# Substitutions in a nanobody against a YolD-like protein

The target was a YolD-like family protein from Brevibacillus, or possibly one domain of it. Its site combined a helix bearing acidic and aromatic side chains with a partly hydrophobic patch around neighbouring strands.

Target sequence: MNADEGLAERPVVDEIDYDENCFRIYDATQYDYAISVTWFREISAGRGVFETAWGSVKQIDADERRFLLVSDCDSVWIQIEDVVRVTKSYTG

Starting nanobody: EVQLVESGGGLVQAGGSLGLSCSASGLTSGILLYGWYRQAPGKQREFVARIFRNGDTNYADTVKGRFTISRDNAKNTVYLQMNSLKPEDTAVYYCSSMYDFPRIYWGQGTLVTVSS

Folding the sequences together gives this model.
């Protein structure tokens, strides 16, 4: 069967990218602008899919190491270790 | 916890140069990056420059080519060399450090005044 077909391995995010991701999430909270976040969502033991969402960071939970990304219609808690890339959304 | 102390601020004429330094002490091994920010009267604090653990740097567009951030890991010190200063660079300059996810520590600030 093809249950795992299309699943990716958990990516390795190097130290540099991790530091930059942490910074960009913090900065977006401080200046209240939207960001585009790509993260890995695990489906099956070390394998999963990449998700991308655009939104504002409304909460940071340093103890559980996650942040709340909020869009017009939805919100999602994302673990910092799952983040692959953060990009600043365009400003119109 | 991390403590940050800035020094080097002062009065300088437009077109001049000034070097700031920031000493870090405490649990510095968990710091992900250092940054410099500035706040002019009546304005929000704005990003100036940052330097990551590996030495990579980022600059605000308004200071690119004029300011240089650097660090001395042996001294736990970060520097901001400011050249070709303009009156609009007048601000209180703050050193910051981001500890792992994320805890931010701030210095007390050092005033830079650029007169025309």
């Amino acid at each position: 069967m093809n249950a795992d077909e299309g699943l990716a391995e958990r990516p390795v995010v190097d130290e540099i990218d991790y530091d930059e991701n942490c910074f960009r999430i913090y900065d977006a909270t401080q200046y209240d602008y939207a960001i585009s976040v790509t993260w890995f969502r695990e489906i099956s033991a070390g394998r999963g899919v990449f998700e991308t969402a655009w939104g504002s960071v409304k909460q940071i939970d340093a103890d559980e190491r996650r942040f709340l990304l909020v869009s017009d219609c939805d919100s999602v808690w994302i673990q910092i270790e799952d983040v692959v890339r953060v990009t600043k959304s365009y400003t119109g | 916890e991390v403590q940050l102390v800035e020094s080097g601020g002062g009065l300088v004429q437009a077109g001049g140069s000034l070097g700031l330094s920031c000493s870090a002490s405490g649990l510095t091994s968990g710091i992900l990056l250092y940054g410099w920010y500035r706040q002019a009267p009546g304005k929000q604090r704005e990003f100036v420059a940052r330097i990551f653990r590996n030495g990579d740097t980022n600059y605000a567009d308004t200071v690119k080519g004029r300011f240089t951030i650097s660090r001395d890991n042996a001294k736990n010190t970060v520097y901001l060399q400011m050249n070709s200063l303009k009156p609009e660079d007048t601000a209180v300059y703050y050193c910051s450090s981001m500890y792992d996810f994320p805890r931010i520590y701030w210095g007390q600030g050092t005033l830079v005044t650029v007169s025309s």

All structures and effects on binding were computed, not measured. Each step modified the template, the best design so far. Substituted residues always belong to the binder, and their contact partners to the target. Numbering is sequential along each chain and follows no antibody scheme.

## Leucine 32 to glutamine, methionine 98 to glycine

In the starting template, Leu32 of CDR1 lay against the target's Tyr18, Asp19 and Cys22, and Met98 of CDR3 against Cys22 and Phe23. For this variant, predicted affinity declined. It could not be placed reliably, perhaps because both substitutions removed hydrophobic cover from the helix.

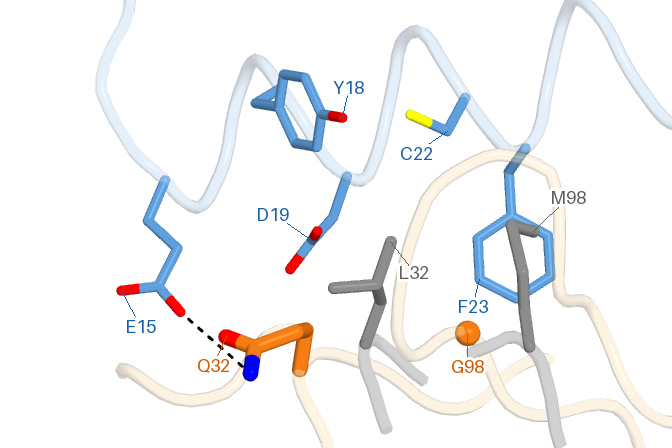
Leucine 32 to glutamine and methionine 98 to glycine, with old side chains gray, new ones orange, and target residues, including Tyr18, Cys22 and Phe23, blue. Only one of the repeated predictions is pictured each time, with dashes for its possible hydrogen bonds; the text follows the consensus of the predictions, so the two can differ.

## Leucine 32 to threonine, aspartate 100 to valine

Leu32 touched the helix, while Asp100 in CDR3 hydrogen-bonded to the target's Tyr18 and formed a salt bridge with Arg65. The prediction was that these substitutions weakened binding. No dependable pose emerged, but valine can make neither polar interaction.

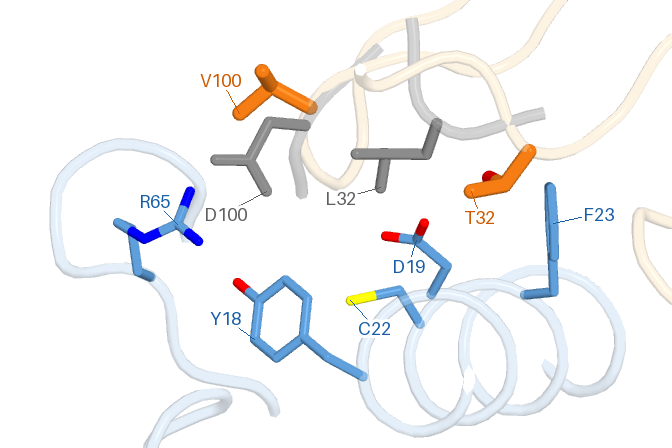
Leucine 32 to threonine and aspartate 100 to valine, with target Tyr18, Asp19 and Arg65.

## Phenylalanine 52 to isoleucine, arginine 53 to asparagine, asparagine 54 to valine, aspartate 100 to arginine

In CDR2, Phe52 covered the target's Asp19 and Glu20, Arg53 formed salt bridges with Glu15 and Asp19, and Asn54 touched Ile16. Asp100 paired with Arg65. With these substitutions, the complex was expected to be less stable. Its geometry was uncertain, though lost charge pairing was a plausible cause.

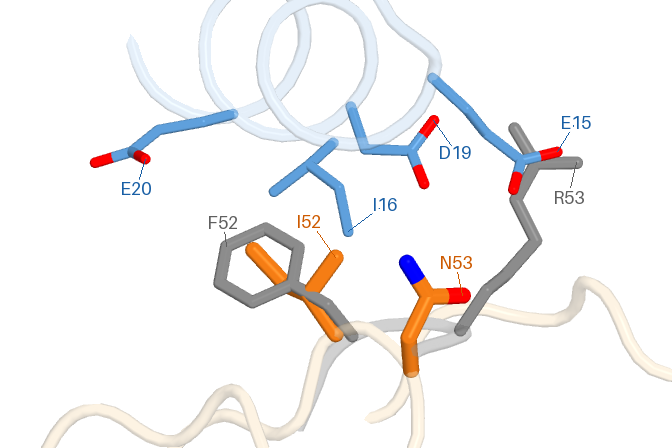
Phenylalanine 52 to isoleucine and arginine 53 to asparagine, overlaid on the template's pose, with target Glu15, Asp19 and Glu20.

## Phenylalanine 101 to histidine

Phe101 of CDR3 sat in a pocket formed by the target's Cys22, Ile60, Arg65, Arg66, Phe67 and Ile80. For the histidine variant, computed affinity fell. No clear binding mode appeared, and the smaller, more polar ring probably suited this pocket poorly.

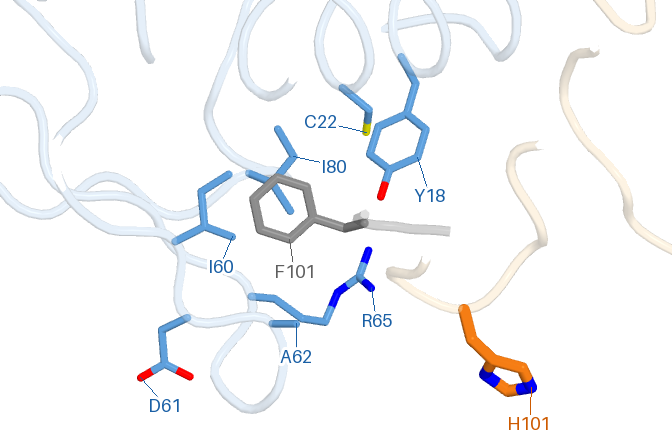
Phenylalanine 101 to histidine, overlaid on the template's pose, with target Cys22, Ile60 and Ile80.

## Asparagine 54 to threonine, aspartate 100 to asparagine

Asn54 rested on the target's Ile16, and Asp100 engaged Tyr18 and Arg65. The model suggested that the pair weakened binding. The placement was unreliable; losing the charge opposite Arg65 may have mattered, but threonine could also have contributed.

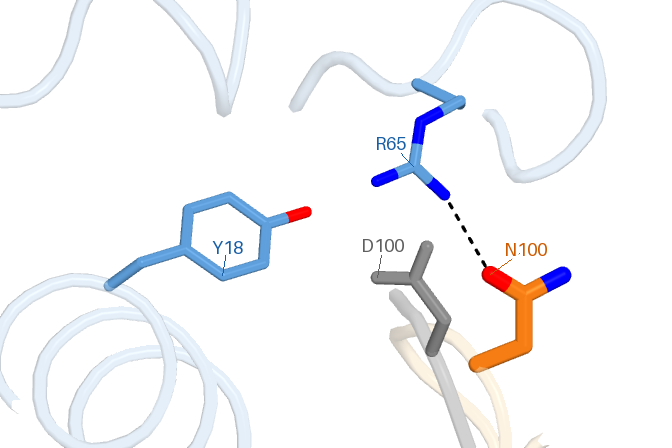
Aspartate 100 to asparagine, with target Tyr18 and Arg65.

## Leucine 33 to threonine, aspartate 100 to phenylalanine

Leu33 of CDR1 met the target's Phe23, while Asp100 held Tyr18 and Arg65. Once the binder acquired both substitutions, the modelled complex was less stable. Its contacts were unresolved, but the chemistry seemed mismatched: a polar residue for an aromatic partner, and a nonpolar one for a charged partner.

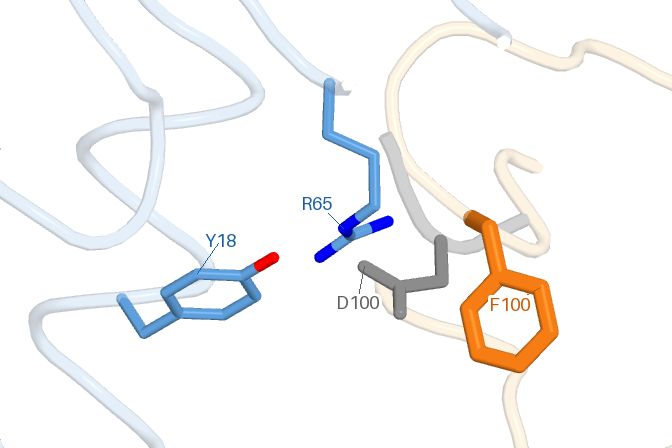
Aspartate 100 to phenylalanine, with target Tyr18 and Arg65.

## Leucine 33 to methionine, arginine 53 to tyrosine, aspartate 56 to phenylalanine, isoleucine 104 to glycine

Leu33 touched the target's Phe23, Arg53 paired with Glu15 and Asp19, and Ile104 of CDR3 leaned on Tyr26. Asp56 had no consistent partner. Predicted affinity dropped for this variant. Without a trustworthy pose, lost salt bridges and lost packing on Tyr26 remained only possible explanations.

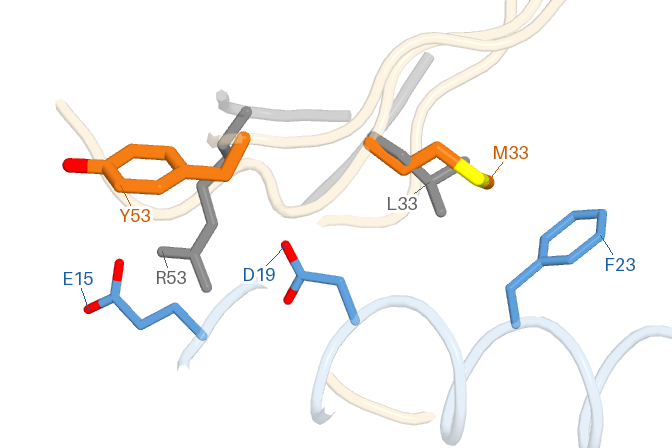
Arginine 53 to tyrosine and leucine 33 to methionine, with target Glu15, Asp19 and Phe23.

## Leucine 32 to phenylalanine, arginine 50 to phenylalanine, arginine 53 to asparagine, aspartate 100 to glutamate

Leu32 lay on the helix and Arg50 of CDR2 on the target's Phe23, while Arg53 and Asp100 supplied the salt bridges. This set was predicted to weaken binding. No settled pose resulted, and bulky rings or the missing charge at position 53 might have been responsible.

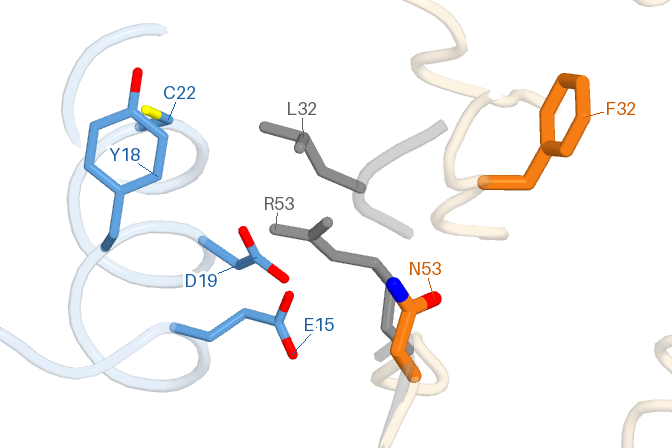
Arginine 53 to asparagine and leucine 32 to phenylalanine, overlaid on the template's pose, with target Glu15, Tyr18 and Asp19.

## Phenylalanine 101 to aspartate

Phe101 filled the pocket lined by the target's Ile60, Phe67 and Ile80. With aspartate there, the complex was expected to lose stability. Its arrangement was unclear, but burying a charge in place of a ring is generally costly.

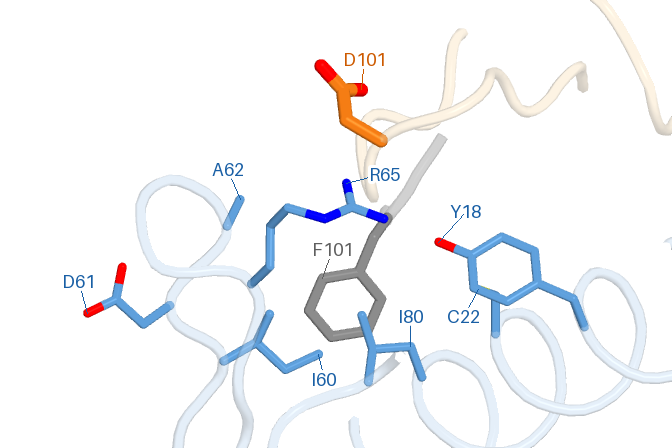
Phenylalanine 101 to aspartate, overlaid on the template's pose, with target Ile60, Arg65 and Ile80.

## Leucine 33 to isoleucine, arginine 53 to histidine

Leu33 contacted the target's Phe23, and Arg53 reached Glu15 and Asp19. For this variant, modelled affinity declined. It found no convincing placement, possibly because histidine, shorter and mostly neutral, replaces arginine poorly in salt bridges.

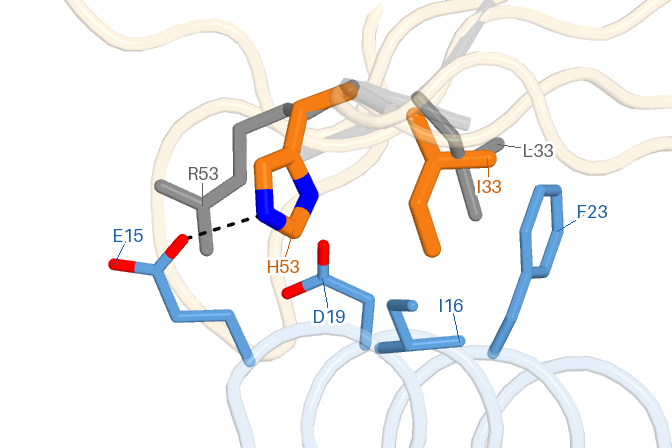
Arginine 53 to histidine and leucine 33 to isoleucine, with target Glu15, Asp19 and Phe23.

## Aspartate 56 to arginine, proline 102 to alanine

Asp56 of CDR2 made no lasting contact, while Pro102 of CDR3 touched the target's Tyr26 and Ile60. The prediction was that this pair strengthened binding greatly, and the variant became the template. Arg56 formed a salt bridge with Glu20, and Ala102 rested on Ala62. Turning a negative charge positive near the acidic helix probably helped, although alanine's share could not be separated.

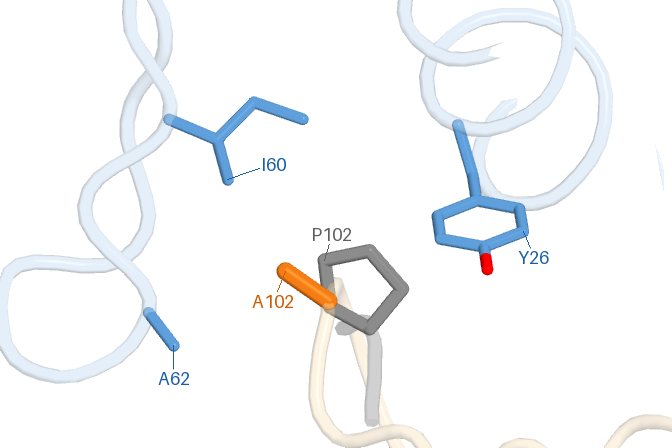
Proline 102 to alanine, with target Tyr26, Ile60 and Ala62.

## Leucine 32 to asparagine, phenylalanine 52 to leucine, arginine 53 to glutamate, aspartate 100 to tyrosine

In the new template, Leu32 touched the target's Asp19 and Cys22, Phe52 met Phe23, and Arg53 and Asp100 kept their salt bridges. With these substitutions, the computed complex was far less stable. No pose was credible, and repulsion between the binder's Glu53 and the acidic helix was one likely contributor.

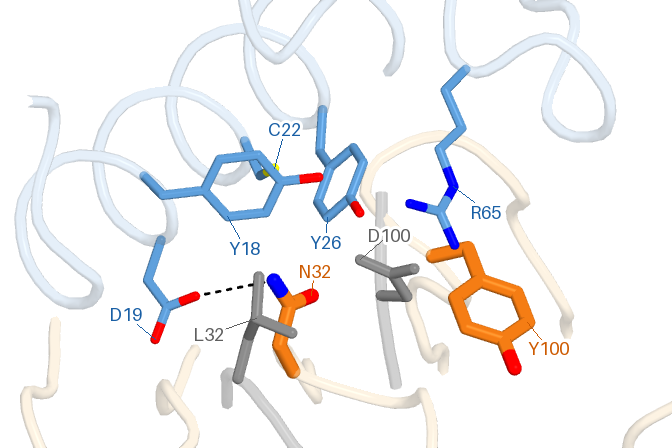
Aspartate 100 to tyrosine and leucine 32 to asparagine, with target Tyr18, Asp19 and Arg65.

## Asparagine 54 to serine

Asn54 lay against the target's Ile16. For the serine variant, predicted affinity improved, and the substitution joined the template. Ser54 touched the same residue, so the contacts did not explain the gain.

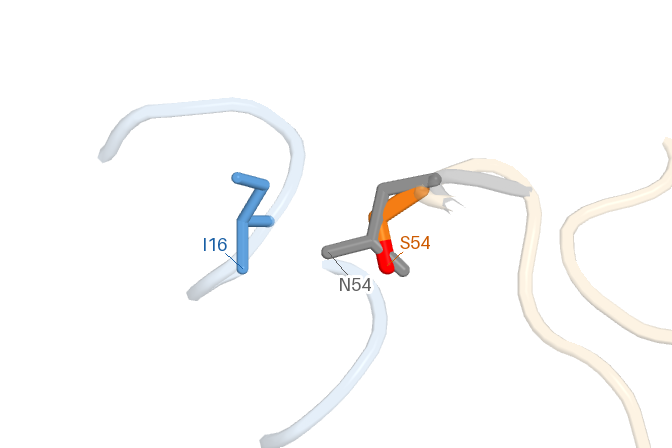
Asparagine 54 to serine, with target Ile16.

## Phenylalanine 101 to tyrosine, isoleucine 104 to alanine

Phe101 occupied its pocket, and Ile104 touched the target's Tyr26. The model indicated that this step weakened binding. Tyr101 stayed in the pocket, adding contact with Ile25 and hydrogen bonds to the backbone of Asp61 and Arg66, while Ala104 still reached Tyr26. However, the binder's Asp100 lost its bonds to Tyr18 and Arg65, and its Arg103 lost a salt bridge with Asp63. Accommodating the hydroxyl or the smaller alanine may have shifted CDR3, costing more than the new bonds repaid.

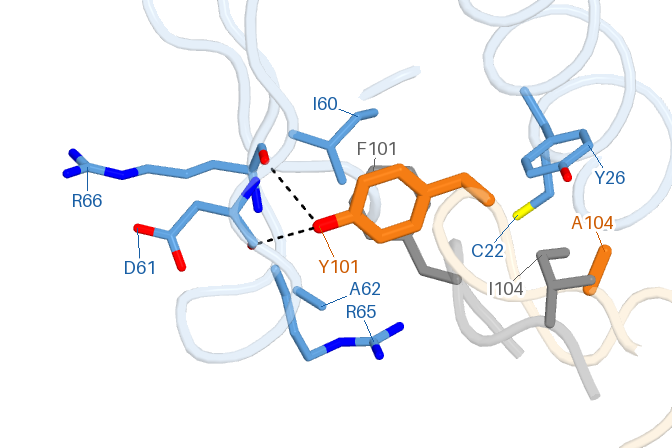
Phenylalanine 101 to tyrosine and isoleucine 104 to alanine, with target Tyr26, Ile60, Asp61 and Arg66.

## Arginine 50 to glycine, phenylalanine 52 to glutamine, aspartate 100 to tyrosine, isoleucine 104 to valine

Arg50 and Phe52 both met the target's Phe23, Asp100 held Tyr18 and Arg65, and Ile104 touched Tyr26. With these substitutions, the complex was expected to be much less stable. Its structure was uncertain, but uncovering Phe23 and removing a salt bridge could both have hurt.

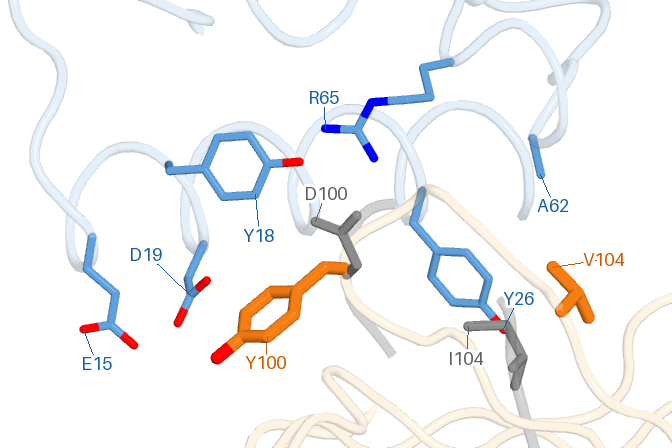
Aspartate 100 to tyrosine and isoleucine 104 to valine, with target Tyr18, Tyr26 and Arg65.

## Arginine 50 to isoleucine, arginine 53 to aspartate

Arg50 lay on the target's Phe23, and Arg53 bridged Glu15 and Asp19. For this variant, computed affinity fell sharply. Ile50 retained Phe23, but Asp53 had no stable partner, and the binder's Leu32 and Ser54 lost Asp19 and Ile16, respectively. In the binder's framework, Tyr37 now reached Tyr26 and Asp27, and Phe47 reached Phe23. Charge repulsion may have pushed the nanobody along the helix.

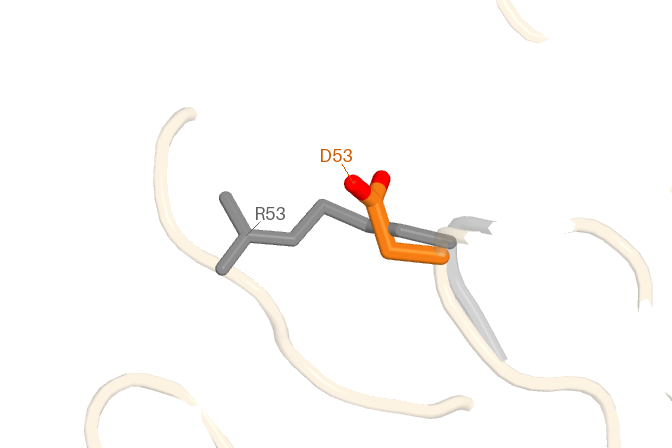
Arginine 53 to aspartate, with the template overlaid on the new pose and no target residue near enough to draw.

## Leucine 32 to valine, arginine 53 to aspartate, arginine 56 to tryptophan, isoleucine 104 to proline

Leu32 touched the target's Asp19 and Cys22, the arginines paired with Glu15, Asp19 and Glu20, and Ile104 met Tyr26. These substitutions were predicted to weaken binding severely. The binder could not be positioned with confidence, plausibly because CDR2 no longer complemented the helix's charge.

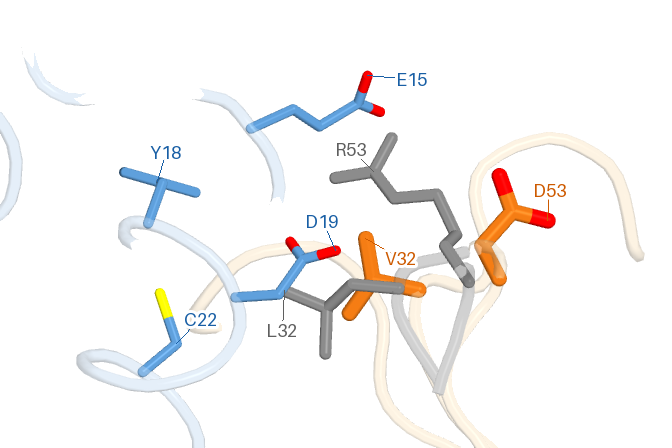
Arginine 53 to aspartate and leucine 32 to valine, with target Glu15, Asp19 and Cys22.

## Tyrosine 34 to methionine, asparagine 58 to aspartate, methionine 98 to leucine, isoleucine 104 to valine

Tyr34 of CDR1 and Asn58 of CDR2 had no regular partners. Met98 covered the target's Cys22, Phe23 and Tyr26, and Ile104 also touched Tyr26. Once the binder acquired these substitutions, the modelled complex was more stable, and all four entered the template.

Met34 and Asp58 likewise lacked partners, Leu98 kept Phe23 and Tyr26, and Val104 kept Tyr26. Elsewhere in the binder, Asp100 gained packing against Tyr18 and Ala102 against Ile60, while Phe101 lost Cys22. CDR3 may have settled more favorably, but no single substitution could be credited.

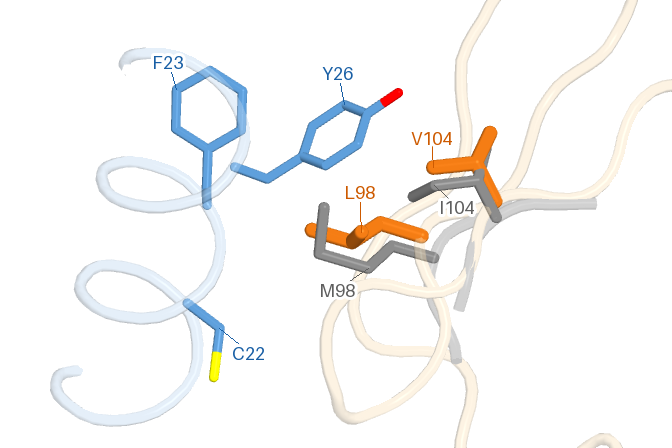
Methionine 98 to leucine and isoleucine 104 to valine, with target Cys22, Phe23 and Tyr26.

## Phenylalanine 52 to leucine

Phe52 now spanned the target's Asp19, Glu20 and Phe23. For the leucine variant, predicted affinity declined steeply. Leu52 reached only Glu20, and the binder's Asp100 lost its packing on Tyr18. Its Arg50 gained a salt bridge with Asp27, and its Phe101 gained Cys22 and Ile25, but these apparently could not replace the broad ring lying across the helix.

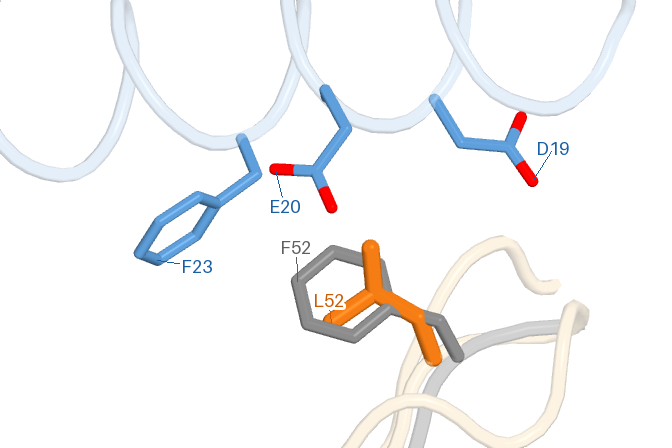
Phenylalanine 52 to leucine, with target Asp19, Glu20 and Phe23.

## The resulting design

The best design carried tyrosine 34 to methionine, asparagine 54 to serine, aspartate 56 to arginine, asparagine 58 to aspartate, methionine 98 to leucine, proline 102 to alanine and isoleucine 104 to valine. Its interface was confidently modelled, and it was predicted to bind far better than the starting nanobody.

Final sequence: EVQLVESGGGLVQAGGSLGLSCSASGLTSGILLMGWYRQAPGKQREFVARIFRSGRTDYADTVKGRFTISRDNAKNTVYLQMNSLKPEDTAVYYCSSLYDFARVYWGQGTLVTVSS

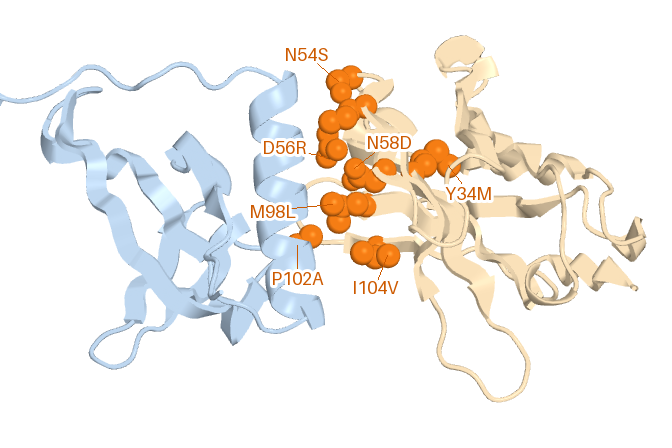
The whole final complex, with the target pale blue, the binder pale orange and side chains that differ from the start as orange spheres.

## What this target wants from a binder

The predictions favored positive charge opposite the acidic helix, with binder Arg53 facing Glu15 and Asp19, and Arg56 facing Glu20. In CDR3, the best design paired Asp100 with the target's Tyr18 and Arg65, and Arg103 with Asp63. Every variant that replaced Arg53 or Asp100 fared worse, although neither was changed alone.

Single substitutions gave the clearest evidence. They favored phenylalanine over leucine at binder position 52, serine over asparagine at 54, and phenylalanine over histidine or aspartate at 101, in the pocket around the target's Ile60, Phe67 and Ile80. Around these positions, the favored binder used aliphatic side chains at 32, 33, 98 and 104, together with Arg50, to cover the target's Cys22, Phe23 and Tyr26, and a small alanine at 102 beside Ile60.

The predictions argued against an acid at binder position 53, a polar replacement at 101, and loss of the ring at 52. They also disfavored variants that gained new contacts at the expense of the established salt bridges.